The starting design is a 119-residue nanobody (VHH) that sits with its three CDR loops against a largely helical face of a plasmid stabilization system protein from Gammaproteobacteria. No experiment stands behind the structures or binding outcomes here; both are predictions.

Target: MPKVKVSKEAATELEEAAAWYEKEQVGLGSRLIDAFEHAIQLLREPNPPLTPVQGEAARLGGKKLILHRFPFSLITVQFDQTITVVAFAHHSRKPGYWKERINL

Starting design: QLQLVESGGGLVQPGGSLRLSCEASGFPIFLLRQYWYRQAPGKQRELVAFIFGAGRINYADSVKGRFTISRDNAKNTVYLQMNSLRPEDTAIYYCVTNRWFTEDGTDYWGKGTPVTVSS

Structure prediction before any mutation:
């Protein structure tokens, strides 16, 4: 089973989103955290529901997992037995804004 | 910087109750996984309970029905209500948290609060 890591950049994006939702409605930030945790568990399974990202980043192995009920995707790369979440990307952000994180 | 301070431990008779508190500072606890661990002298550290998300809670079998974990996000505090205490619950109790979303997986540990259950 692959090891799953979350980069500092992705964690920061998640934390900021969760804080924003919690201010909008008590409990919503916690529900986003639950959705993210479920997504992480899916990444540990043998066939995670990943699709290639658009453009050149797909050549570098960039993939995404789209969250249910929240407008976010986990952007991932895999090296060896480790999947790294490099971005927690809101669907309204510029596509590929995270590209520089893949080669780091 | 994230810091954890436990309190509420002490000496209690079998059948008694204690409420442990773990106050966090430097980071909102609703973004964290919160755990209670305990360690008796000469024994391995064991997980007692955890809480995270919108109320995902789990207990060790040895404490189910007797212990209750909860949190108060406004006070940034996690609690462990311990009822029907037994001599085998005697241990140092630690509040532990992680920002499980970080690459380093760093656990933050309180200094511990001792609990003694004895006649």
């Amino acid at each position: 089973m692959p090891k799953v890591k979350v980069s500092k950049e992705a964690a920061t994006e998640l934390e900021e989103a969760a804080a924003w939702y919690e201010k909008e409605q008590v409990g919503l930030g916690s529900r986003l955290i639950d959705a993210f945790e479920h997504a992480i568990q899916l990444l540990r399974e043998p066939n995670p529901p990943l699709t290639p990202v658009q453009g050149e980043a797909a050549r570098l192995g960039g993939k995404k997992l789209i969250l249910h009920r929240f407008p976010f995707s986990l952007i991932t790369v895999q090296f060896d037995q480790t999947i790294t979440v490099v971005a927690f990307a809101h669907h309204s952000r510029k596509p590929g804004y995270w590209k520089e994180r893949i080669n780091l | 910087q994230l810091q954890l301070v436990e309190s509420g431990g002490g000496l209690v008779q079998p059948g008694g109750s204690l409420r442990l508190s773990c106050e966090a500072s430097g980071f909102p606890i609703f973004l964290l996984r919160q755990y209670w661990y305990r360690q008796a002298p000469g024994k391995q550290r064991e997980l007692v309970a955890f809480i995270f998300g919108a109320g995902r809670i789990n207990y060790a079998d040895s404490v189910k029905g007797r212990f209750t974990i909860s949190r108060d996000n406004a006070k940034n505090t996690v609690y462990l209500q311990m009822n029907s205490l037994r001599p085998e619950d005697t241990a140092i109790y630690y509040c532990v948290t992680n920002r499980w979303f970080t690459e380093d997986g760093t656990d933050y540990w309180g200094k511990g609060t001792p609990v003694t259950v004895s006649s």

Numbering is sequential along each chain, not an antibody scheme, and residues are the binder's unless marked as the target's. In CDR1, Phe30 and Leu31 cover a patch around target Ala18 and Ile33, and Arg33 pairs with target Glu37. CDR2 lies along target Ser30 to Glu37. In CDR3, Arg99 forms a salt bridge with target Glu15, while Trp100 and Phe101 supply aromatic packing. Each step edits the best design so far, called the reference, and is compared with it.

Step 1 is F30R+E103R. Phe30 rests on target Ala18, Glu22 and Gly29, and Glu103 on target Ser7. Predicted affinity decreases, and the variant cannot be placed reliably. Arginine may cover the small target residues poorly, though either edit could be responsible.

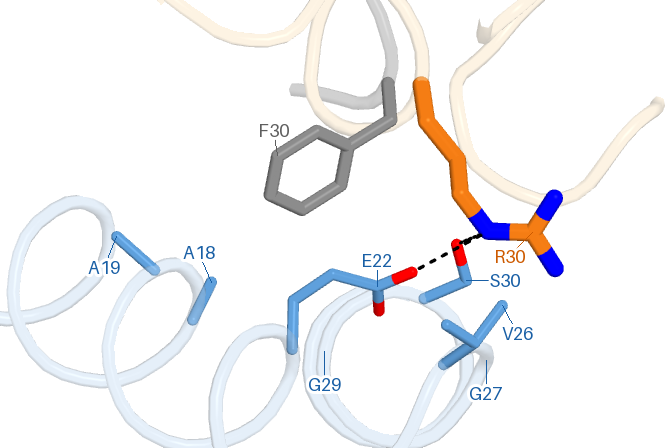
F30R near target Ala18, Glu22 and Gly29, with the old side chain gray, the new one orange and target residues blue. Dashes in these pictures mark polar contacts in a single prediction; the text goes by what most predictions agree on, which may be fewer bonds.

Step 2 is G53Y+W100S. Gly53 grazes target Ser30, Ile33 and Asp34, and Trp100 lies against target Glu37 and Ile40. The modelled hold is looser, with no dependable pose. Tyrosine may crowd CDR2, while serine gives up a broad packing surface.

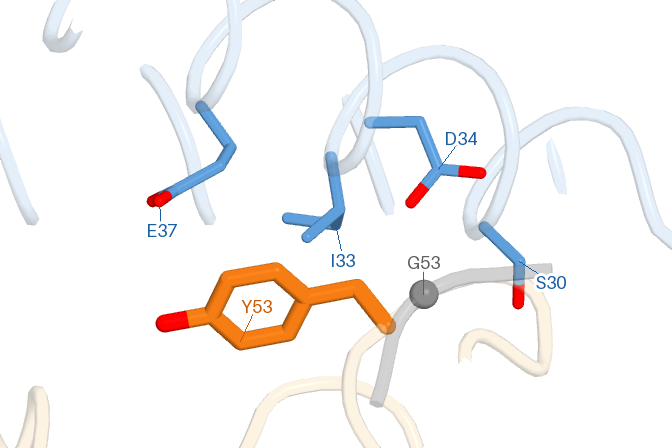
G53Y, overlaid on the earlier design's pose, beside target Ser30, Ile33 and Asp34.

Step 3 is F27K+F30N, both in CDR1. Phe27 just brushes target Glu15, and Phe30 covers target Ala18, Glu22 and Gly29. The pair is predicted to be about neutral for binding and is not kept. Lys27 makes no lasting contact, but Asn30 hydrogen-bonds to target Glu22 and Ser30, and Leu31 picks up target Ala18 and Gly29. These gains may offset the lost ring.

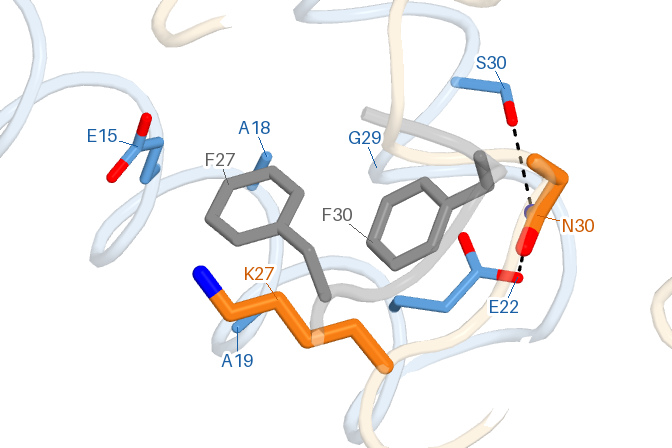
F27K+F30N with target Glu15, Glu22 and Ser30.

Step 4 is L31W+W100K. Leu31 touches target Glu15 and Ile33, and Trp100 target Glu37 and Ile40. Computed affinity decreases, and the binder's position is uncertain. Excess bulk at 31 and the missing ring at 100 are both plausible causes.

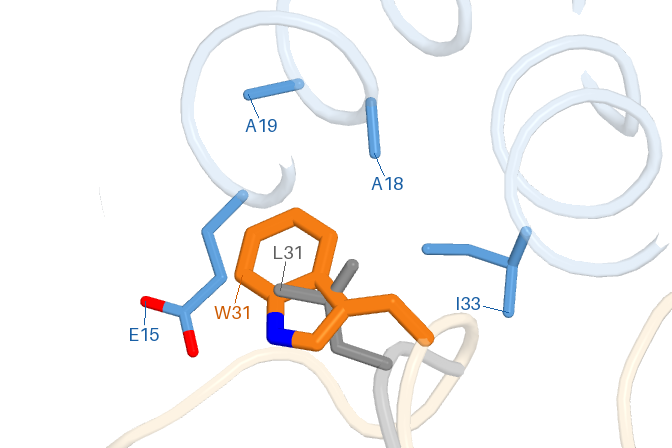
L31W with target Glu15, Ala18 and Ile33.

Step 5 is G55T, at a CDR2 glycine with no stable target contact. The modelled hold is far tighter, and this becomes the reference. Thr55 hydrogen-bonds to target Asp34 through both backbone and side chain. In the framework, Arg71 now bonds to target Ser30 and Asn73 to target Glu22. A hydroxyl suits the carboxylate, and replacing a flexible glycine may also steady the loop.

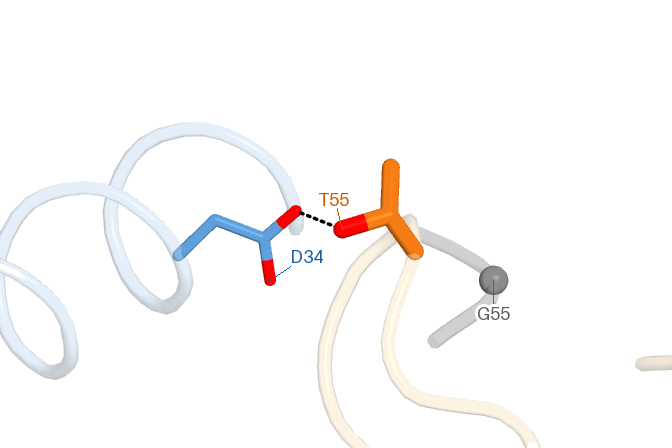
G55T beside target Asp34.

Step 6 is R56N, where the CDR2 arginine leans on target Glu37. The edit is computed to be roughly neutral, so the reference stays. Asn56 only skims target Asp34 and Glu37, and Ala54 loses target Arg31, suggesting that the lost packing contributes little.

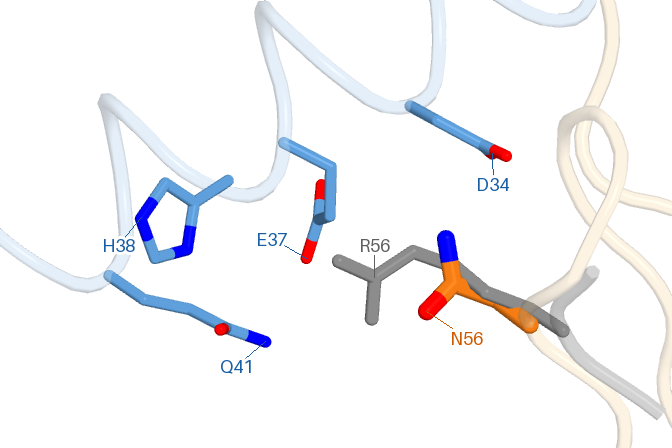
R56N near target Asp34 and Glu37.

Step 7 is L31N+F52S. In the reference, Leu31 meets target Glu15, and Phe52 of CDR2 covers target Ile33 and Glu37. Predicted affinity falls. Asn31 hydrogen-bonds to the backbone of target Glu15 and Ser52 to target Glu37, while nearby packing rearranges. The new bonds probably fail to repay the loss of nonpolar surface.

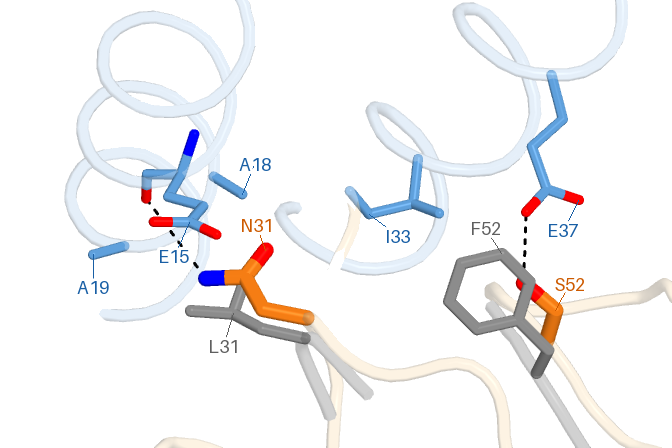
L31N+F52S with target Glu15, Ile33 and Glu37.

Step 8 is F30Q+F52K. Both rings touch target Ile33, with Phe30 also on target Ala18, Glu22 and Gly29, and Phe52 on target Glu37. The predicted hold is far looser, and no trustworthy pose emerges. Two flexible polar side chains likely make poor partners for that isoleucine.

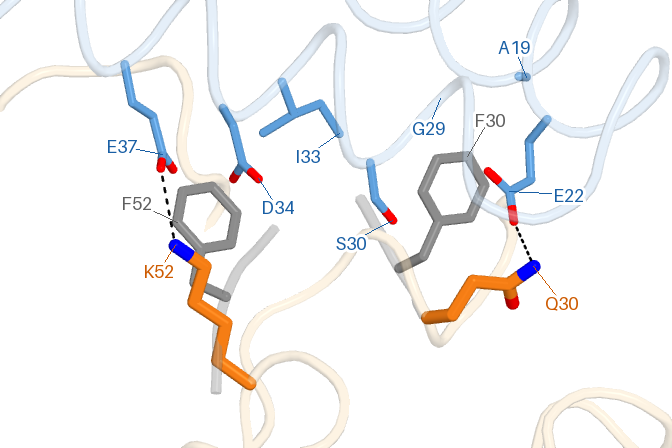
F30Q+F52K with target Glu22, Ile33 and Glu37.

Step 9 is F30L, replacing the ring that spans target Ala18, Glu22, Gly29 and Ile33. It is predicted to be unfavorable for binding. Leu30 keeps most of these partners but trades target Ile33 for Ser30, and Thr55 loses its bonds to target Asp34. Hydrophobicity alone seems insufficient, and the ring's shape may help seat CDR2.

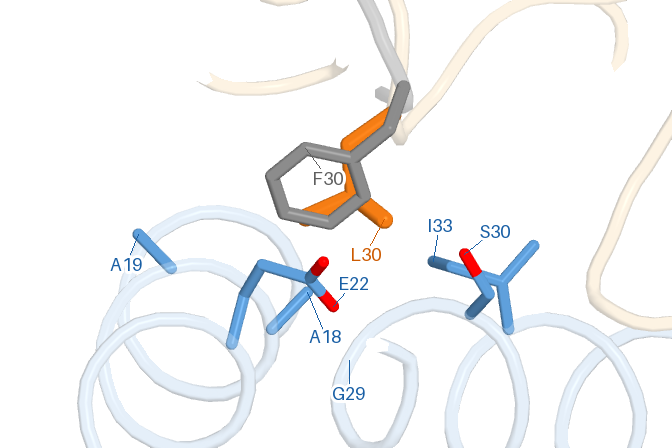
F30L among target Ala18, Glu22, Ser30 and Ile33.

Step 10 is F27L+F52R. Phe27 lightly touches target Glu15, and Phe52 lies over target Ile33 and Glu37. Computed affinity drops sharply. Leu27 finds no steady partner, and Arg52 forms a salt bridge with target Glu37 but leaves target Ile33. Thr55 loses its bonds to target Asp34, and Asn73 its packing against target Glu22. These losses apparently outweigh the charge pair.

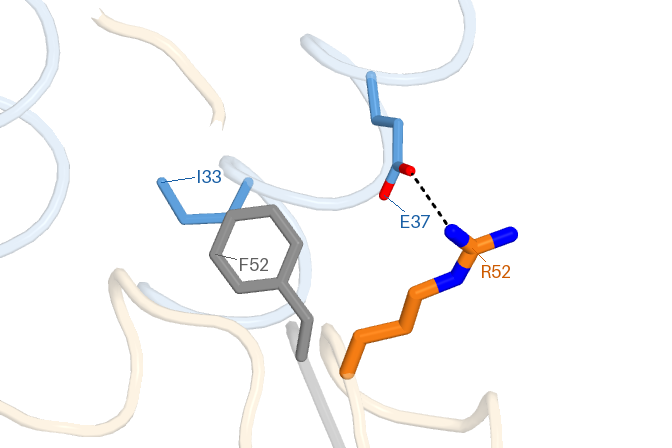
F52R with target Ile33 and Glu37.

Step 11 is L31R+W100R. Leu31 contacts target Glu15, and Trp100 in this reference rests on target Val6 and Phe36. The modelled hold is much looser, with no reliable placement. Despite the acidic residues nearby, these sites probably need nonpolar packing more than positive charge.

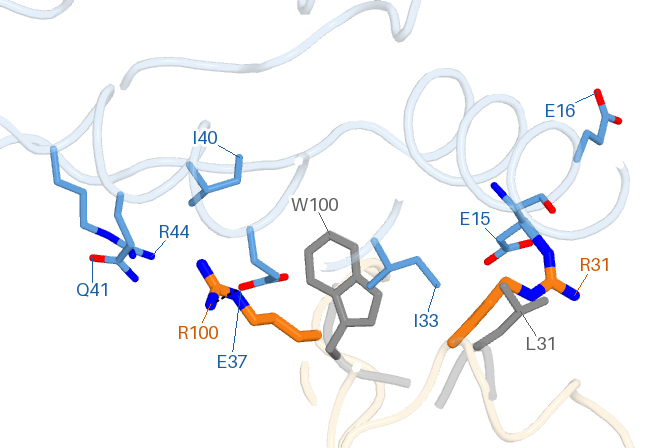
L31R+W100R with target Glu15, Ile33, Glu37 and Ile40.

Step 12 is F30Y+L31V. Phe30 sits on target Ala18, Glu22, Gly29 and Ile33, and Leu31 on target Glu15. The pair is computed to be unfavorable. Tyr30 gains target Ala19 but loses target Gly29 and Ile33, while Val31 touches target Glu15 and Ile33. The added hydroxyl may displace the ring, though its effect is not isolated.

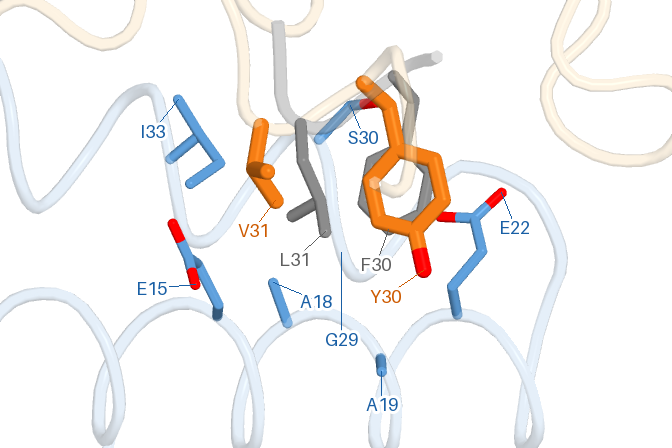
F30Y+L31V with target Glu15, Ala19, Gly29 and Ile33.

Step 13 is F30Y+G53L, changing the same ring and the glycine that skirts target Ser30, Ile33 and Asp34. Predicted affinity decreases greatly, and the pose is unresolved. As with tyrosine at 53, crowding is plausible, but neither replacement of that glycine is tested alone.

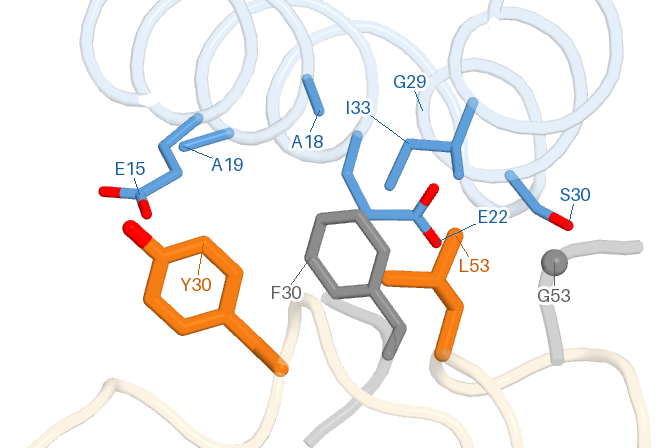
F30Y+G53L with target Ala18, Glu22, Ser30 and Ile33.

Step 14 is F52R alone, removing the ring from target Ile33 and Glu37. The expected hold is looser. Arg52 packs and forms a salt bridge with target Glu37 but leaves target Ile33, suggesting that the nonpolar contact is worth more. The larger loss in step 10 implies that F27L adds a cost there.

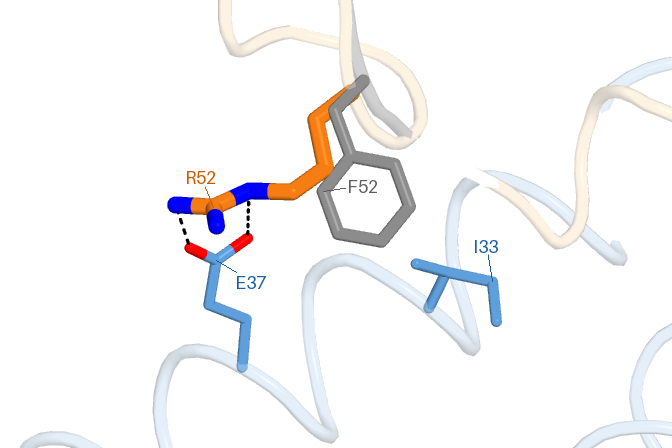
F52R beside target Ile33 and Glu37.

Step 15 is W100L+E103W. Trp100 lies against target Val6 and Phe36, while Glu103 has no persistent partner. The pair is predicted to be unfavorable. Leu100 shifts to target Leu14 and Glu15, and Trp103 reaches target Lys8 and Ala11, the latter lost by Phe101. CDR3 seems to rearrange without making up for its original packing.

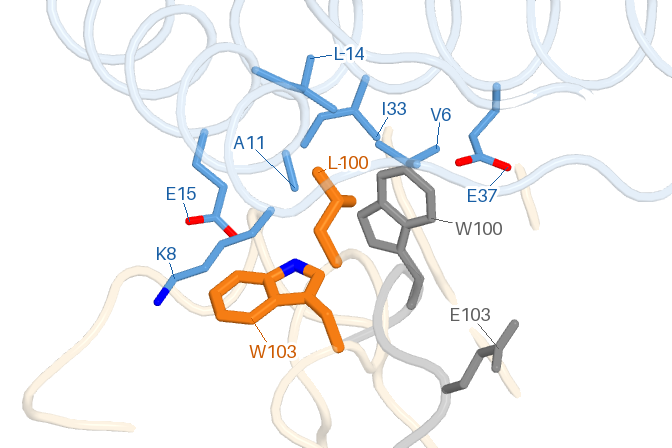
W100L+E103W with target Val6, Lys8, Ala11 and Leu14.

Step 16 is T55S, at the threonine bonded to target Asp34. Predicted affinity is about maintained, and the reference keeps Thr55. Ser55 makes the same backbone and side-chain hydrogen bonds, so the methyl group appears dispensable.

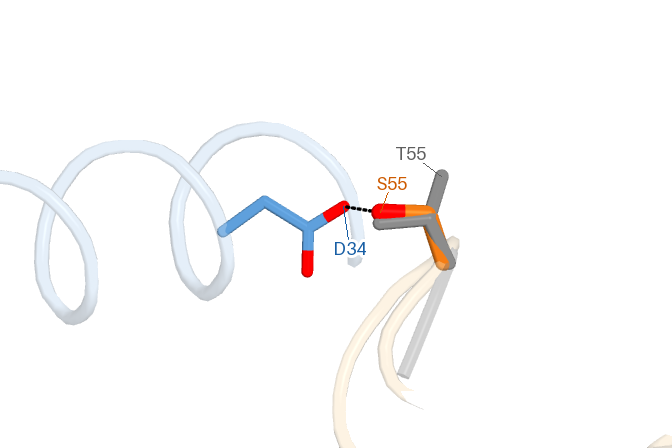
T55S beside target Asp34.

Step 17 is L31I+F101Y. Leu31 touches target Glu15, and Phe101 target Ala11 and Glu15. The modelled hold is far tighter, and both edits enter the reference. Ile31 adds target Ala18 and Ile33, while Tyr101 adds target Leu14 and a hydrogen bond to target Glu15. Phe27, Phe30 and Glu103 also gain packing, although Thr55 loses its bonds to target Asp34 and Arg56 its packing against target Glu37. Better nonpolar fit and the new hydrogen bond may both contribute.

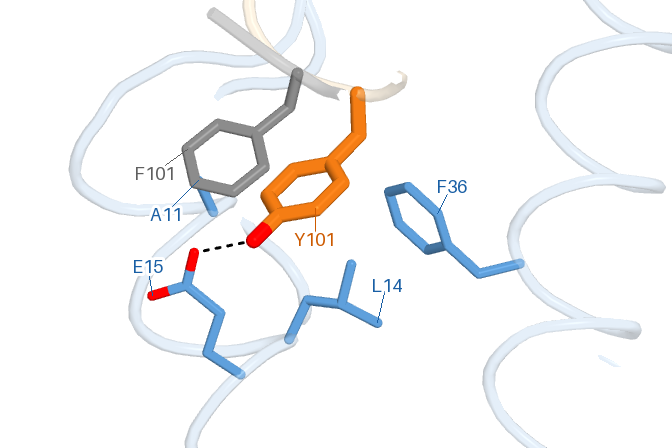
F101Y with target Ala11, Leu14, Glu15 and Phe36.

Step 18 is Q34T+A54S. Gln34 of CDR1 has no steady target contact, while Ala54 of CDR2 touches target Ser30 and Arg31 and bonds through its backbone to target Asp34. The pair is predicted to be favorable and is kept. Ser54 loses target Arg31 but adds a side-chain hydrogen bond to target Asp34, which may help. Thr34 stays out of contact, though an indirect contribution is possible.

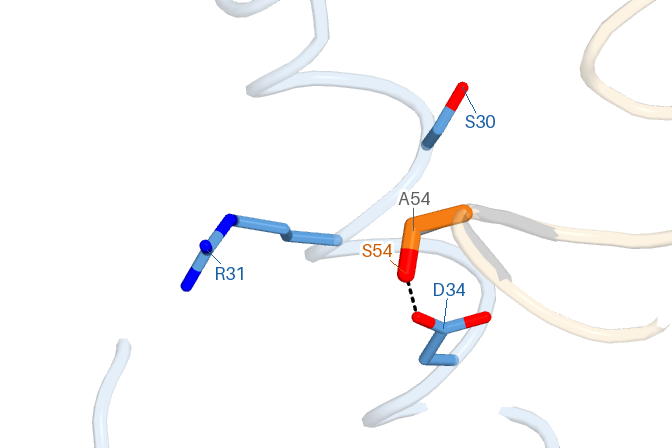
A54S with target Ser30, Arg31 and Asp34.

The best design overall carries L31I+Q34T+A54S+G55T+F101Y. Its interface is confidently modelled, and it is predicted to bind far better than the start.

Final design: QLQLVESGGGLVQPGGSLRLSCEASGFPIFILRTYWYRQAPGKQRELVAFIFGSTRINYADSVKGRFTISRDNAKNTVYLQMNSLRPEDTAIYYCVTNRWYTEDGTDYWGKGTPVTVSS

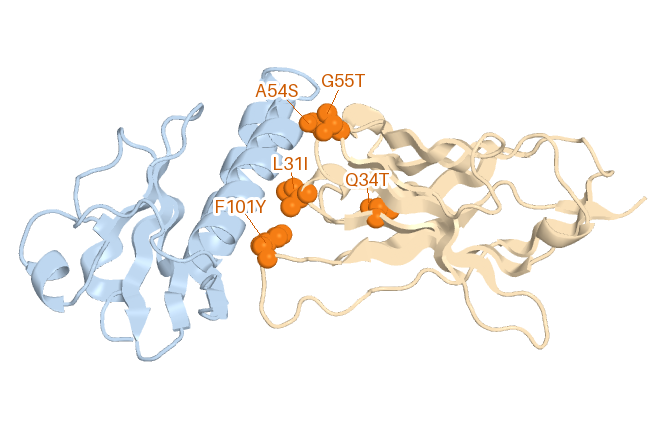
The final complex, target pale blue and binder pale orange, with side chains that differ from the start as orange spheres.

The predictions favor a binder that covers target Ala18 and Ile33 with well-fitted nonpolar side chains: phenylalanine at 30 and 52, and isoleucine at 31. In CDR3 they favor aromatics, with Trp100 against target Phe36 and Tyr101 over target Ala11 and Leu14. Around this core they favor hydrogen-bond donors for the target's acids: small hydroxyl residues at 54 and 55 near target Asp34, Tyr101 alongside Arg99 at target Glu15, and framework Asn73 at target Glu22.

They disfavor variants that put bulk at Gly53, replace Trp100, or trade core packing for positive charge, even where a salt bridge forms. Polar replacements in the core mostly fare poorly too. The exception, Asn30 paired with Lys27, only breaks even in predicted binding.